Q: The target is bacterioferritin, a bacterial iron-storage protein, with this sequence: MSQKIIDILNEAIQAEIGAIMQYMAGHYRMPKDKHPVIREMLERISVEEMKHAEKFSKRVVALGAREAITPDIVHFSNDLVEIMDLNEKSEDDAIKMYQKHIKVCGEENDLETKAIYEEVLKDEIRHKKIFAAFKRLLETNQEGL

The starting design is a 63-residue minibinder: QSIKEQLFKKGIEISSEEEVQQFKNVFVSEFKKHLPDDDEDLDQILGNVGETFEKIFTRILNQ

Backbone model:
């Protein structure tokens, strides 16, 4: 069992914990009467990140190691366009990280861990597209939803 | 354009399930403009956004 696999899984768990915190902060700190669809989508996506952290954590424990319990860097702003931009960039960073981790899984011949990353990566690509689209929507329509 | 003004400028007042669907369709259509037409995730993303819209505004309607 590779320490490299445990290390990348724990790096991913820290990224997922960071995303959970960042997107929930966006959810709670946005005004309740402004952009309710975007506000609810932040919570919906945060729940998806909780499921990713669970998948990675279960794998670390199955490998006989201890899962990370602290986030990586969390970003926030009071500006709605900037929130979407920061979230899009966080998703882009996760995509790049998980692509590198998939390569490590291949080199270590860990197909089970690789499959987990491939499933999660699809979600992160979709999240990036959602945040980018919301950013552009807000730039065009500065009021309302 | 009145629906777009309510969605993005003035605030929404919805009084029927028919209006929930009308507002959802316009919102999703405007959101779609910011995604590539041939994106492989298009239907899933639009579905998620539309479902979220319906959840929020159907609840408000039924209060």
């Amino acid at each position: 069992m590779s320490q490299k696999i445990i290390d990348i899984l724990n790096e991913a768990i820290q990224a997922e914990i960071g995303a959970i915190m960042q997107y929930m902060a966006g959810h709670y700190r946005m005004p309740k009467d402004k952009h309710p669809v975007i506000r609810e989508m932040l919570e919906r996506i945060s729940v998806e990140e909780m499921k990713h952290a669970e998948k990675f954590s279960k794998r670390v424990v199955a490998l006989g190691a201890r899962e990370a319990i602290t986030p990586d860097i969390v970003h926030f702003s009071n500006d709605l366009v900037e929130i979407m931009d920061l979230n899009e960039k966080s998703e882009d960073d996760a995509i790049k990280m998980y692509q590198k981790h998939i390569k490590v899984c291949g080199e270590e011949n860990d197909l089970e861990t690789k499959a987990i990353y491939e499933e999660v990566l699809k979600d992160e690509i979709r999240h990036k597209k959602i945040f980018a689209a919301f950013k552009r929507l807000l730039e065009t329509n500065q009021e309302g939803l | 354009q009145s629906i777009k003004e309510q969605l993005f400028k003035k605030g929404i007042e919805i009084s029927s399930e028919e209006e929930v669907q009308q507002f959802k369709n316009v919102f999703v259509s405007e959101f779609k403009k910011h995604l590539p037409d041939d994106d492989e995730d298009l239907d899933q993303i639009l579905g998620n956004v539309g479902e979220t819209f319906e959840k929020i505004f159907t609840r408000i309607l039924n209060q």

How does it sit on the target?

A: Every structure and outcome here is predicted, and none rests on a binding measurement. The binder lies across two helical stretches of the target. Its second helix sets F27, F31 and H34 against a largely nonpolar patch that includes target V37, A133, F134 and L137. Its third helix runs from target R126 and K129 past R44 to P36, while its first reaches the target's tail at L145. Each step alters the template, meaning the best design so far.

Q: Binder Q44, in the third helix, rests against target R126. Does binding get better or worse with Q44→D?

A: Worse, most likely, and the variant has no reliable placement on the target. Aspartate could in principle pair with arginine, but it is shorter than glutamine and less suited to a helix, which may outweigh the charge.

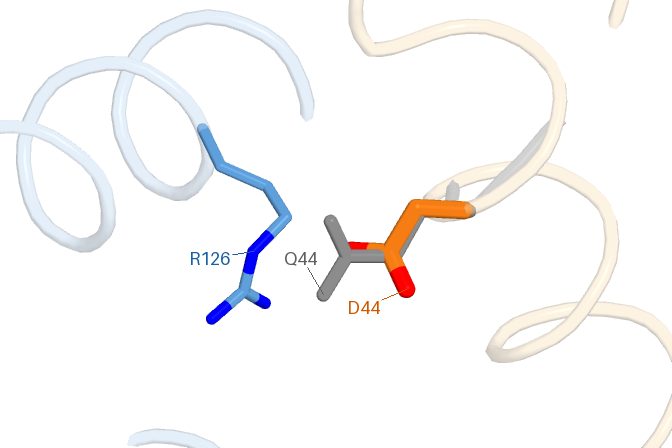
Q44→D beside target R126, with the old side chain in gray, the new one in orange and the target in blue. Only one of the repeated predictions is pictured each time, with dashes for its possible hydrogen bonds; the text goes by what most predictions agree on, which may be fewer bonds.

Q: Binder F31, in the second helix, touches target A133 and F134. Is F31→H a favorable substitution?

A: No, it is predicted to be strongly unfavorable. No trustworthy bound arrangement emerges. Histidine keeps a ring, but a smaller, more polar one that probably covers this greasy patch poorly.

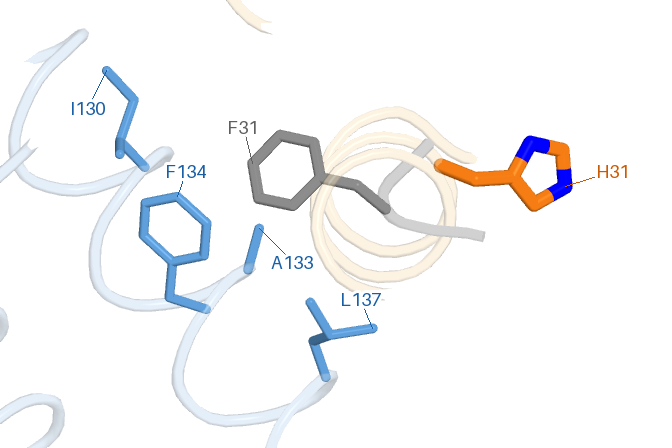
F31→H laid onto the template's pose, near target I130, A133, F134 and L137.

Q: In the same helix, H34 meets target A133, R136, L137 and T140, with a backbone hydrogen bond to R136. Would H34→Y outcompete the template?

A: No, it would be expected to lose. Its position on the target is uncertain, but the longer tyrosine may not fit a space bordered so closely.

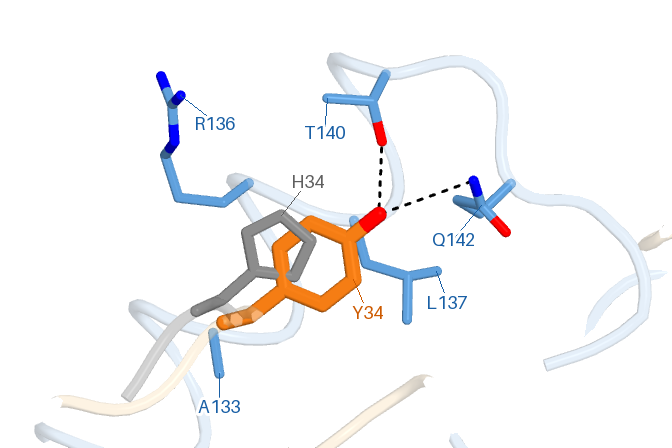
H34→Y with target A133, R136, L137 and T140.

Q: Binder F53, in the third helix, leans on target V37. Does F53→A hurt binding?

A: Yes, it hurts predicted binding badly, and no dependable complex is found. In this template, the ring may help hold the third helix in a workable position, though its contact with V37 hardly explains so large a loss.

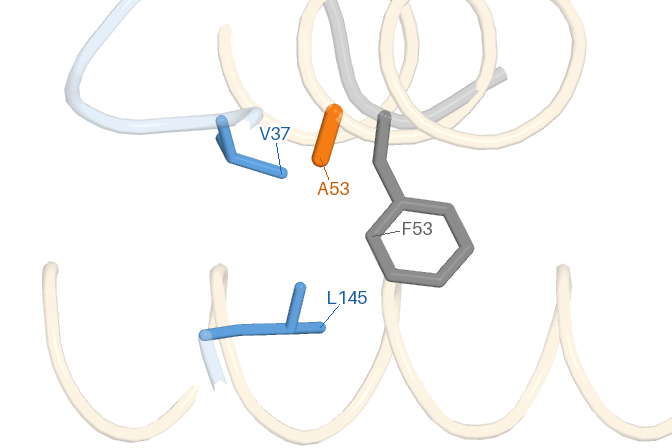
F53→A overlaid on the template's pose, with target V37 and L145.

Q: Binder I45, also in the third helix, nestles among target R126, K129 and I130. Does I45→L leave binding better or worse?

A: Far worse, by prediction, with no clear docking position. Leucine matches isoleucine in size and greasiness but branches farther from the backbone, so shape probably matters here.

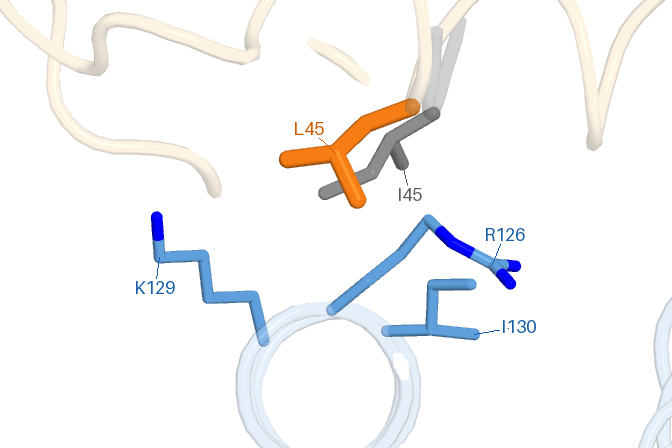
Binder I45→L among target R126, K129 and I130.

Q: Farther along that helix, F57 touches target P36 and L145. Does binding get better or worse with F57→M?

A: Most likely worse, and the new contacts cannot be read reliably. Flexible methionine may be a poor replacement for a broad, rigid ring against these nonpolar residues.

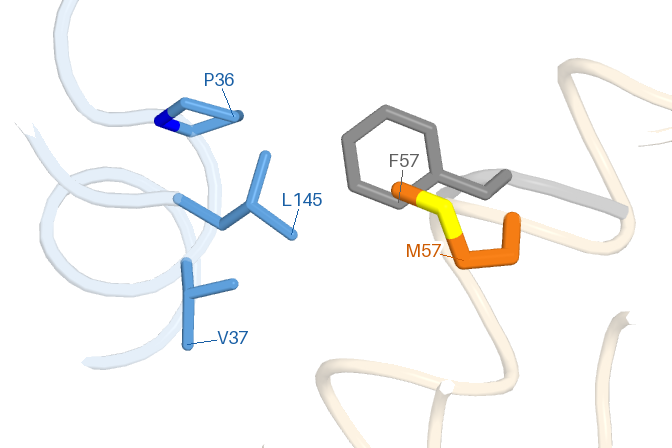
F57→M near target P36, V37 and L145.

Q: Back at binder H34, which lies against target A133, R136, L137 and T140, is H34→D favorable?

A: No, it is computed to be very unfavorable, with no settled placement. Despite the nearby arginine, aspartate probably gives up packing and brings charge against nonpolar surface. Together with the tyrosine result, this suggests that histidine's size and polarity suit the site.

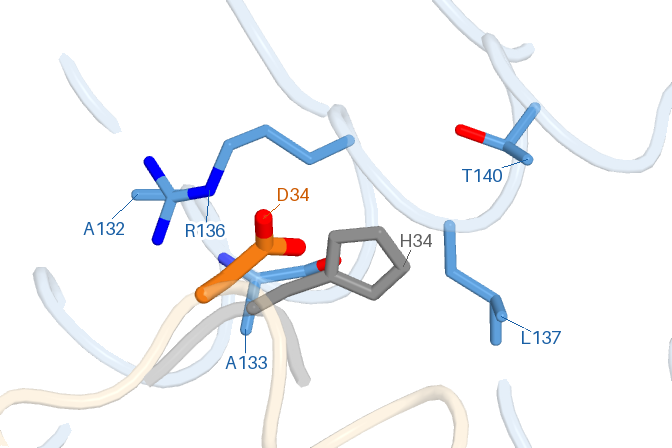
H34→D laid onto the template's pose, with target A133, R136, L137 and T140.

Q: Would F31→P, replacing the binder ring that covers target A133 and F134, outcompete the template?

A: No, it is expected to lose by a wide margin. No convincing complex appears. Proline removes the aromatic surface and cannot donate a backbone hydrogen bond, so it may also distort the second helix.

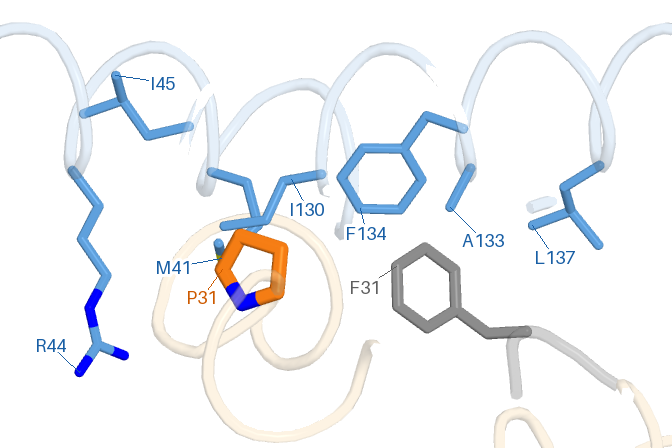
F31→P overlaid on the template's pose, with target residues including M41, I130, A133, F134 and L137.

Q: Binder N48, in the third helix, touches target R44 and hydrogen-bonds to it. Does N48→E hurt binding?

A: No, it is predicted to help, and it joins the template. The glutamate keeps the packing and backbone hydrogen bond with R44, loses the other hydrogen bond, and reaches target R126 to pack and form a salt bridge. An acid between these arginines apparently gains enough to offset the like charge of the target's own E48 nearby.

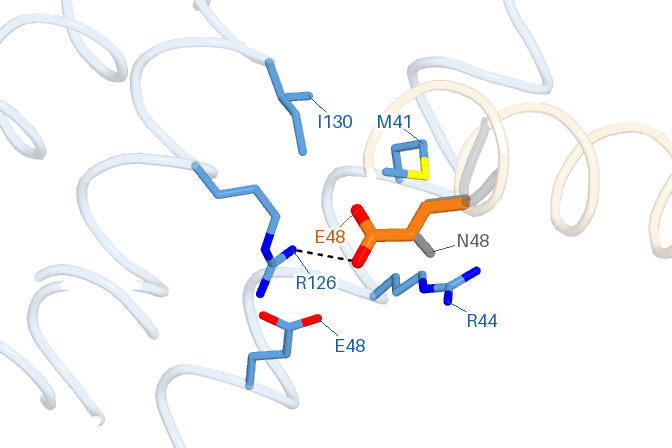
Binder N48→E with target R44, E48 and R126.

Q: In this new template, binder I45 still contacts target R126, K129 and I130. Does I45→L now leave binding better or worse?

A: Much worse again in the prediction, and again without a reliable placement. The repeat strengthens the inference that this site prefers isoleucine's shape.

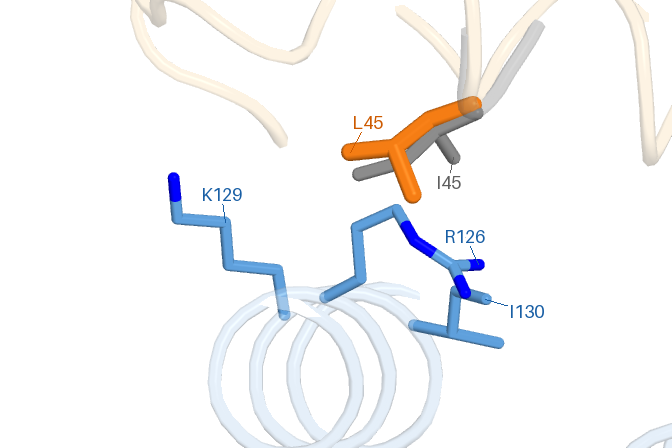
Binder I45→L beside target R126, K129 and I130.

Q: Binder K10 sits in the loop after the first helix and has no lasting contact with the target. Is binding better or worse with K10→G?

A: Better, most likely, so it is carried forward. Glycine makes no lasting contact either, leaving the gain unexplained by the interface. It may let the loop turn more comfortably.

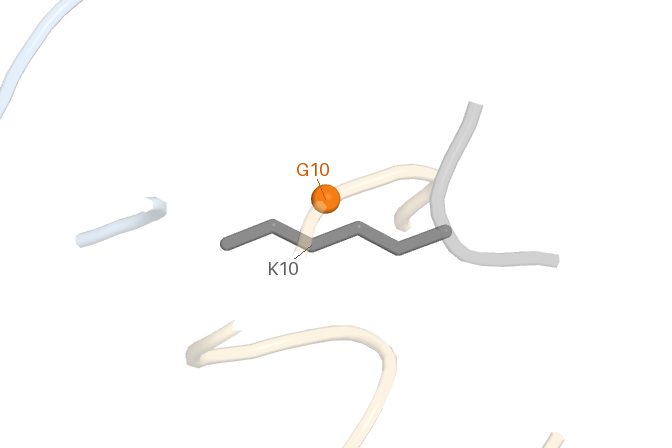
K10→G, with the old binder laid onto the new pose and no target residue close enough to draw.

Q: Binder F57 now touches only target L145. Is F57→I favorable?

A: No, it is modelled as highly unfavorable. Isoleucine has no consistent contact with the target. Binder L7 loses its packing and backbone hydrogen bond with L145, and binder F8 leaves target L137, although binder R59 gains a salt bridge to target E40. As with methionine, a nonpolar chain seems unable to stand in for the ring.

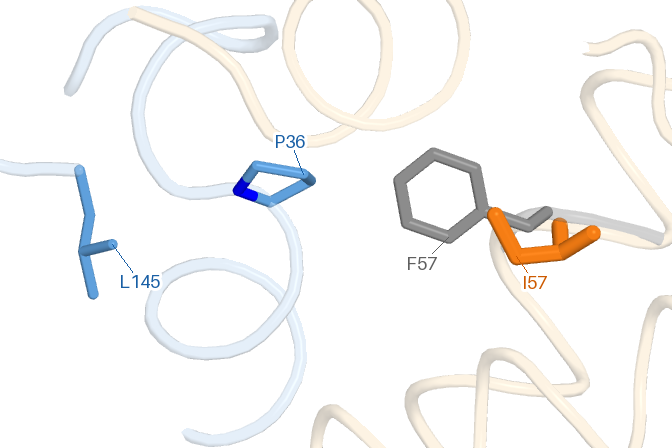
F57→I near target P36 and L145.

Q: Its neighbor in the third helix, I56, lies against target P36, V37 and E40. Would I56→V outcompete the template?

A: Yes, the prediction is that it would, and it becomes the template. Valine keeps P36 and E40 but lets go of V37. Binder K55 now touches E40 and binder R59 forms a salt bridge with it, while binder L7 and I12 stop packing against target L145. The smaller side chain may let this end of the helix settle nearer E40.

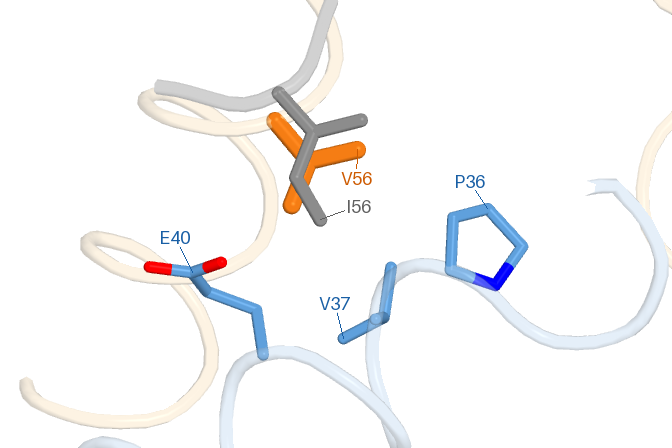
I56→V with target P36, V37 and E40.

Q: Binder F31 still covers target A133 and F134. Does F31→Q hurt binding?

A: Yes, predicted binding suffers severely. Glutamine retains F134 but loses A133. Binder K55 also leaves target E40, while binder F57 picks up target V37. Histidine, proline and glutamine all point to a need for a large nonpolar side chain here.

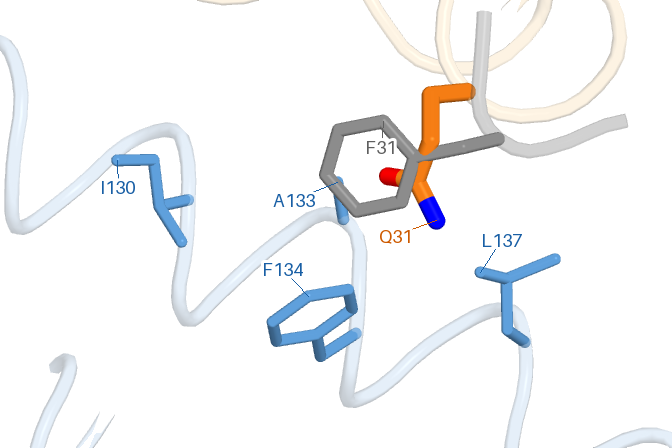
F31→Q with target I130, A133, F134 and L137.

Q: Binder L35, in the loop after the second helix, touches target K129 and A133. Does L35→Y leave binding better or worse?

A: Far worse, as computed, and the variant cannot be placed with confidence. Tyrosine may be too bulky where the loop passes the target helix.

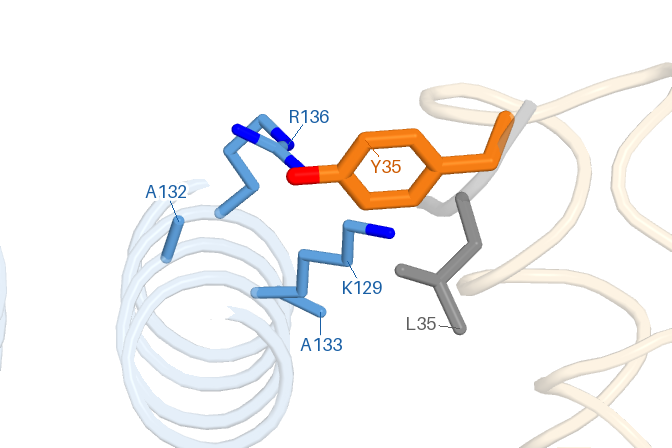
L35→Y laid onto the template's pose, near target K129, A132, A133 and R136.

Q: Binder F53 still rests on target V37, but the template now carries N48→E + K10→G + I56→V. Does binding get better or worse with F53→A here?

A: Better, most likely, and it is kept, reversing its earlier result. Alanine still touches V37. Binder K9 gains contact with target L145, binder I12 with target P36, and binder F31 with target L137, while binder K55 stops packing against target E40. Removing the ring may now let the binder settle closer. Which of the earlier substitutions allows this is not isolated.

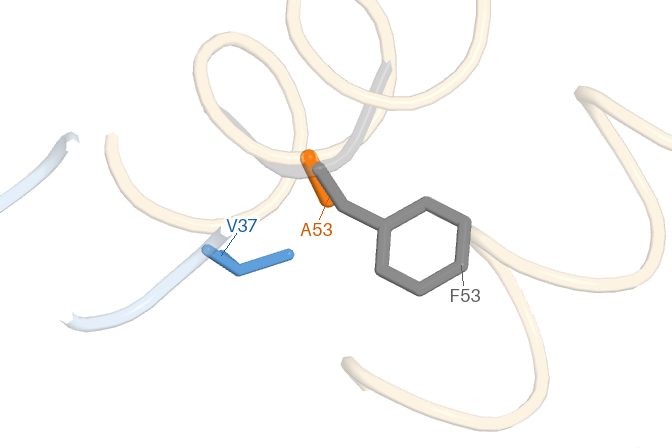
F53→A beside target V37.

Q: Binder E51, in the third helix, forms a salt bridge with target R44. Is E51→Q favorable?

A: It is predicted to be about neutral, so the template keeps E51. Glutamine hydrogen-bonds to R44 instead, and binder L35 gains contact with target K129. A neutral polar partner seems to serve about as well as a charged one here.

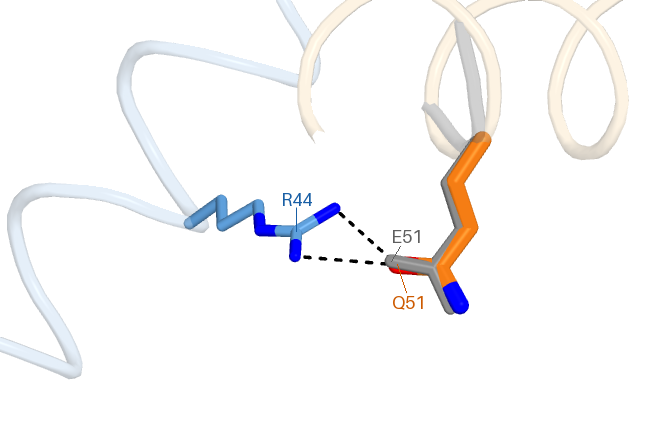
E51→Q beside target R44.

Q: Which design comes out best overall?

A: The one with K10→G + N48→E + F53→A + I56→V. It is predicted to bind far better than the start, with a confidently modelled interface. Its sequence is: QSIKEQLFKGGIEISSEEEVQQFKNVFVSEFKKHLPDDDEDLDQILGEVGETAEKVFTRILNQ

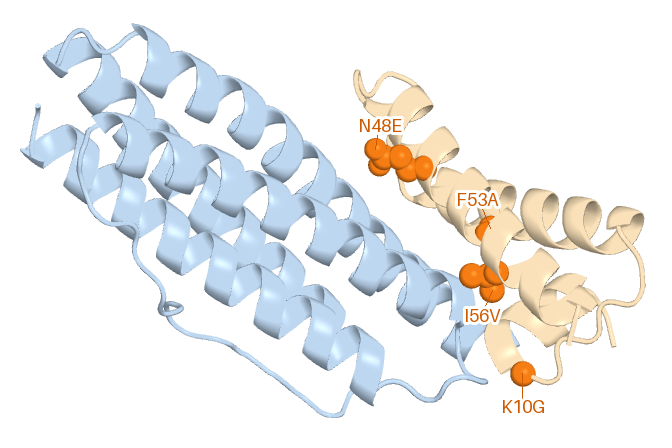
The whole final complex, with the target in pale blue, the binder in pale orange and the side chains that differ from the start as orange spheres.

Q: What does this target want from a binder?

A: The predictions favor a nonpolar center with charged partners around it. Binder F27 and F31 cover the patch formed by target V37, A133, F134 and L137, with H34 and L35 fitted beside them. Isoleucine is preferred at binder position 45 and phenylalanine at 57. Around the edge, binder D39 and D41 pair with target K129, binder E48 with target R126, and binder K55 and R59 with target E40. Binder position 51 can meet target R44 with either glutamate or glutamine.

They also favor glycine at binder position 10, valine at 56 and alanine at 53, though that alanine helps only in the template carrying the other kept substitutions. They disfavor polar residues or proline at binder position 31, tyrosine at 34 or 35, aspartate at 34 or 44 despite the nearby arginines, and even mild-looking nonpolar swaps at 45 and 57.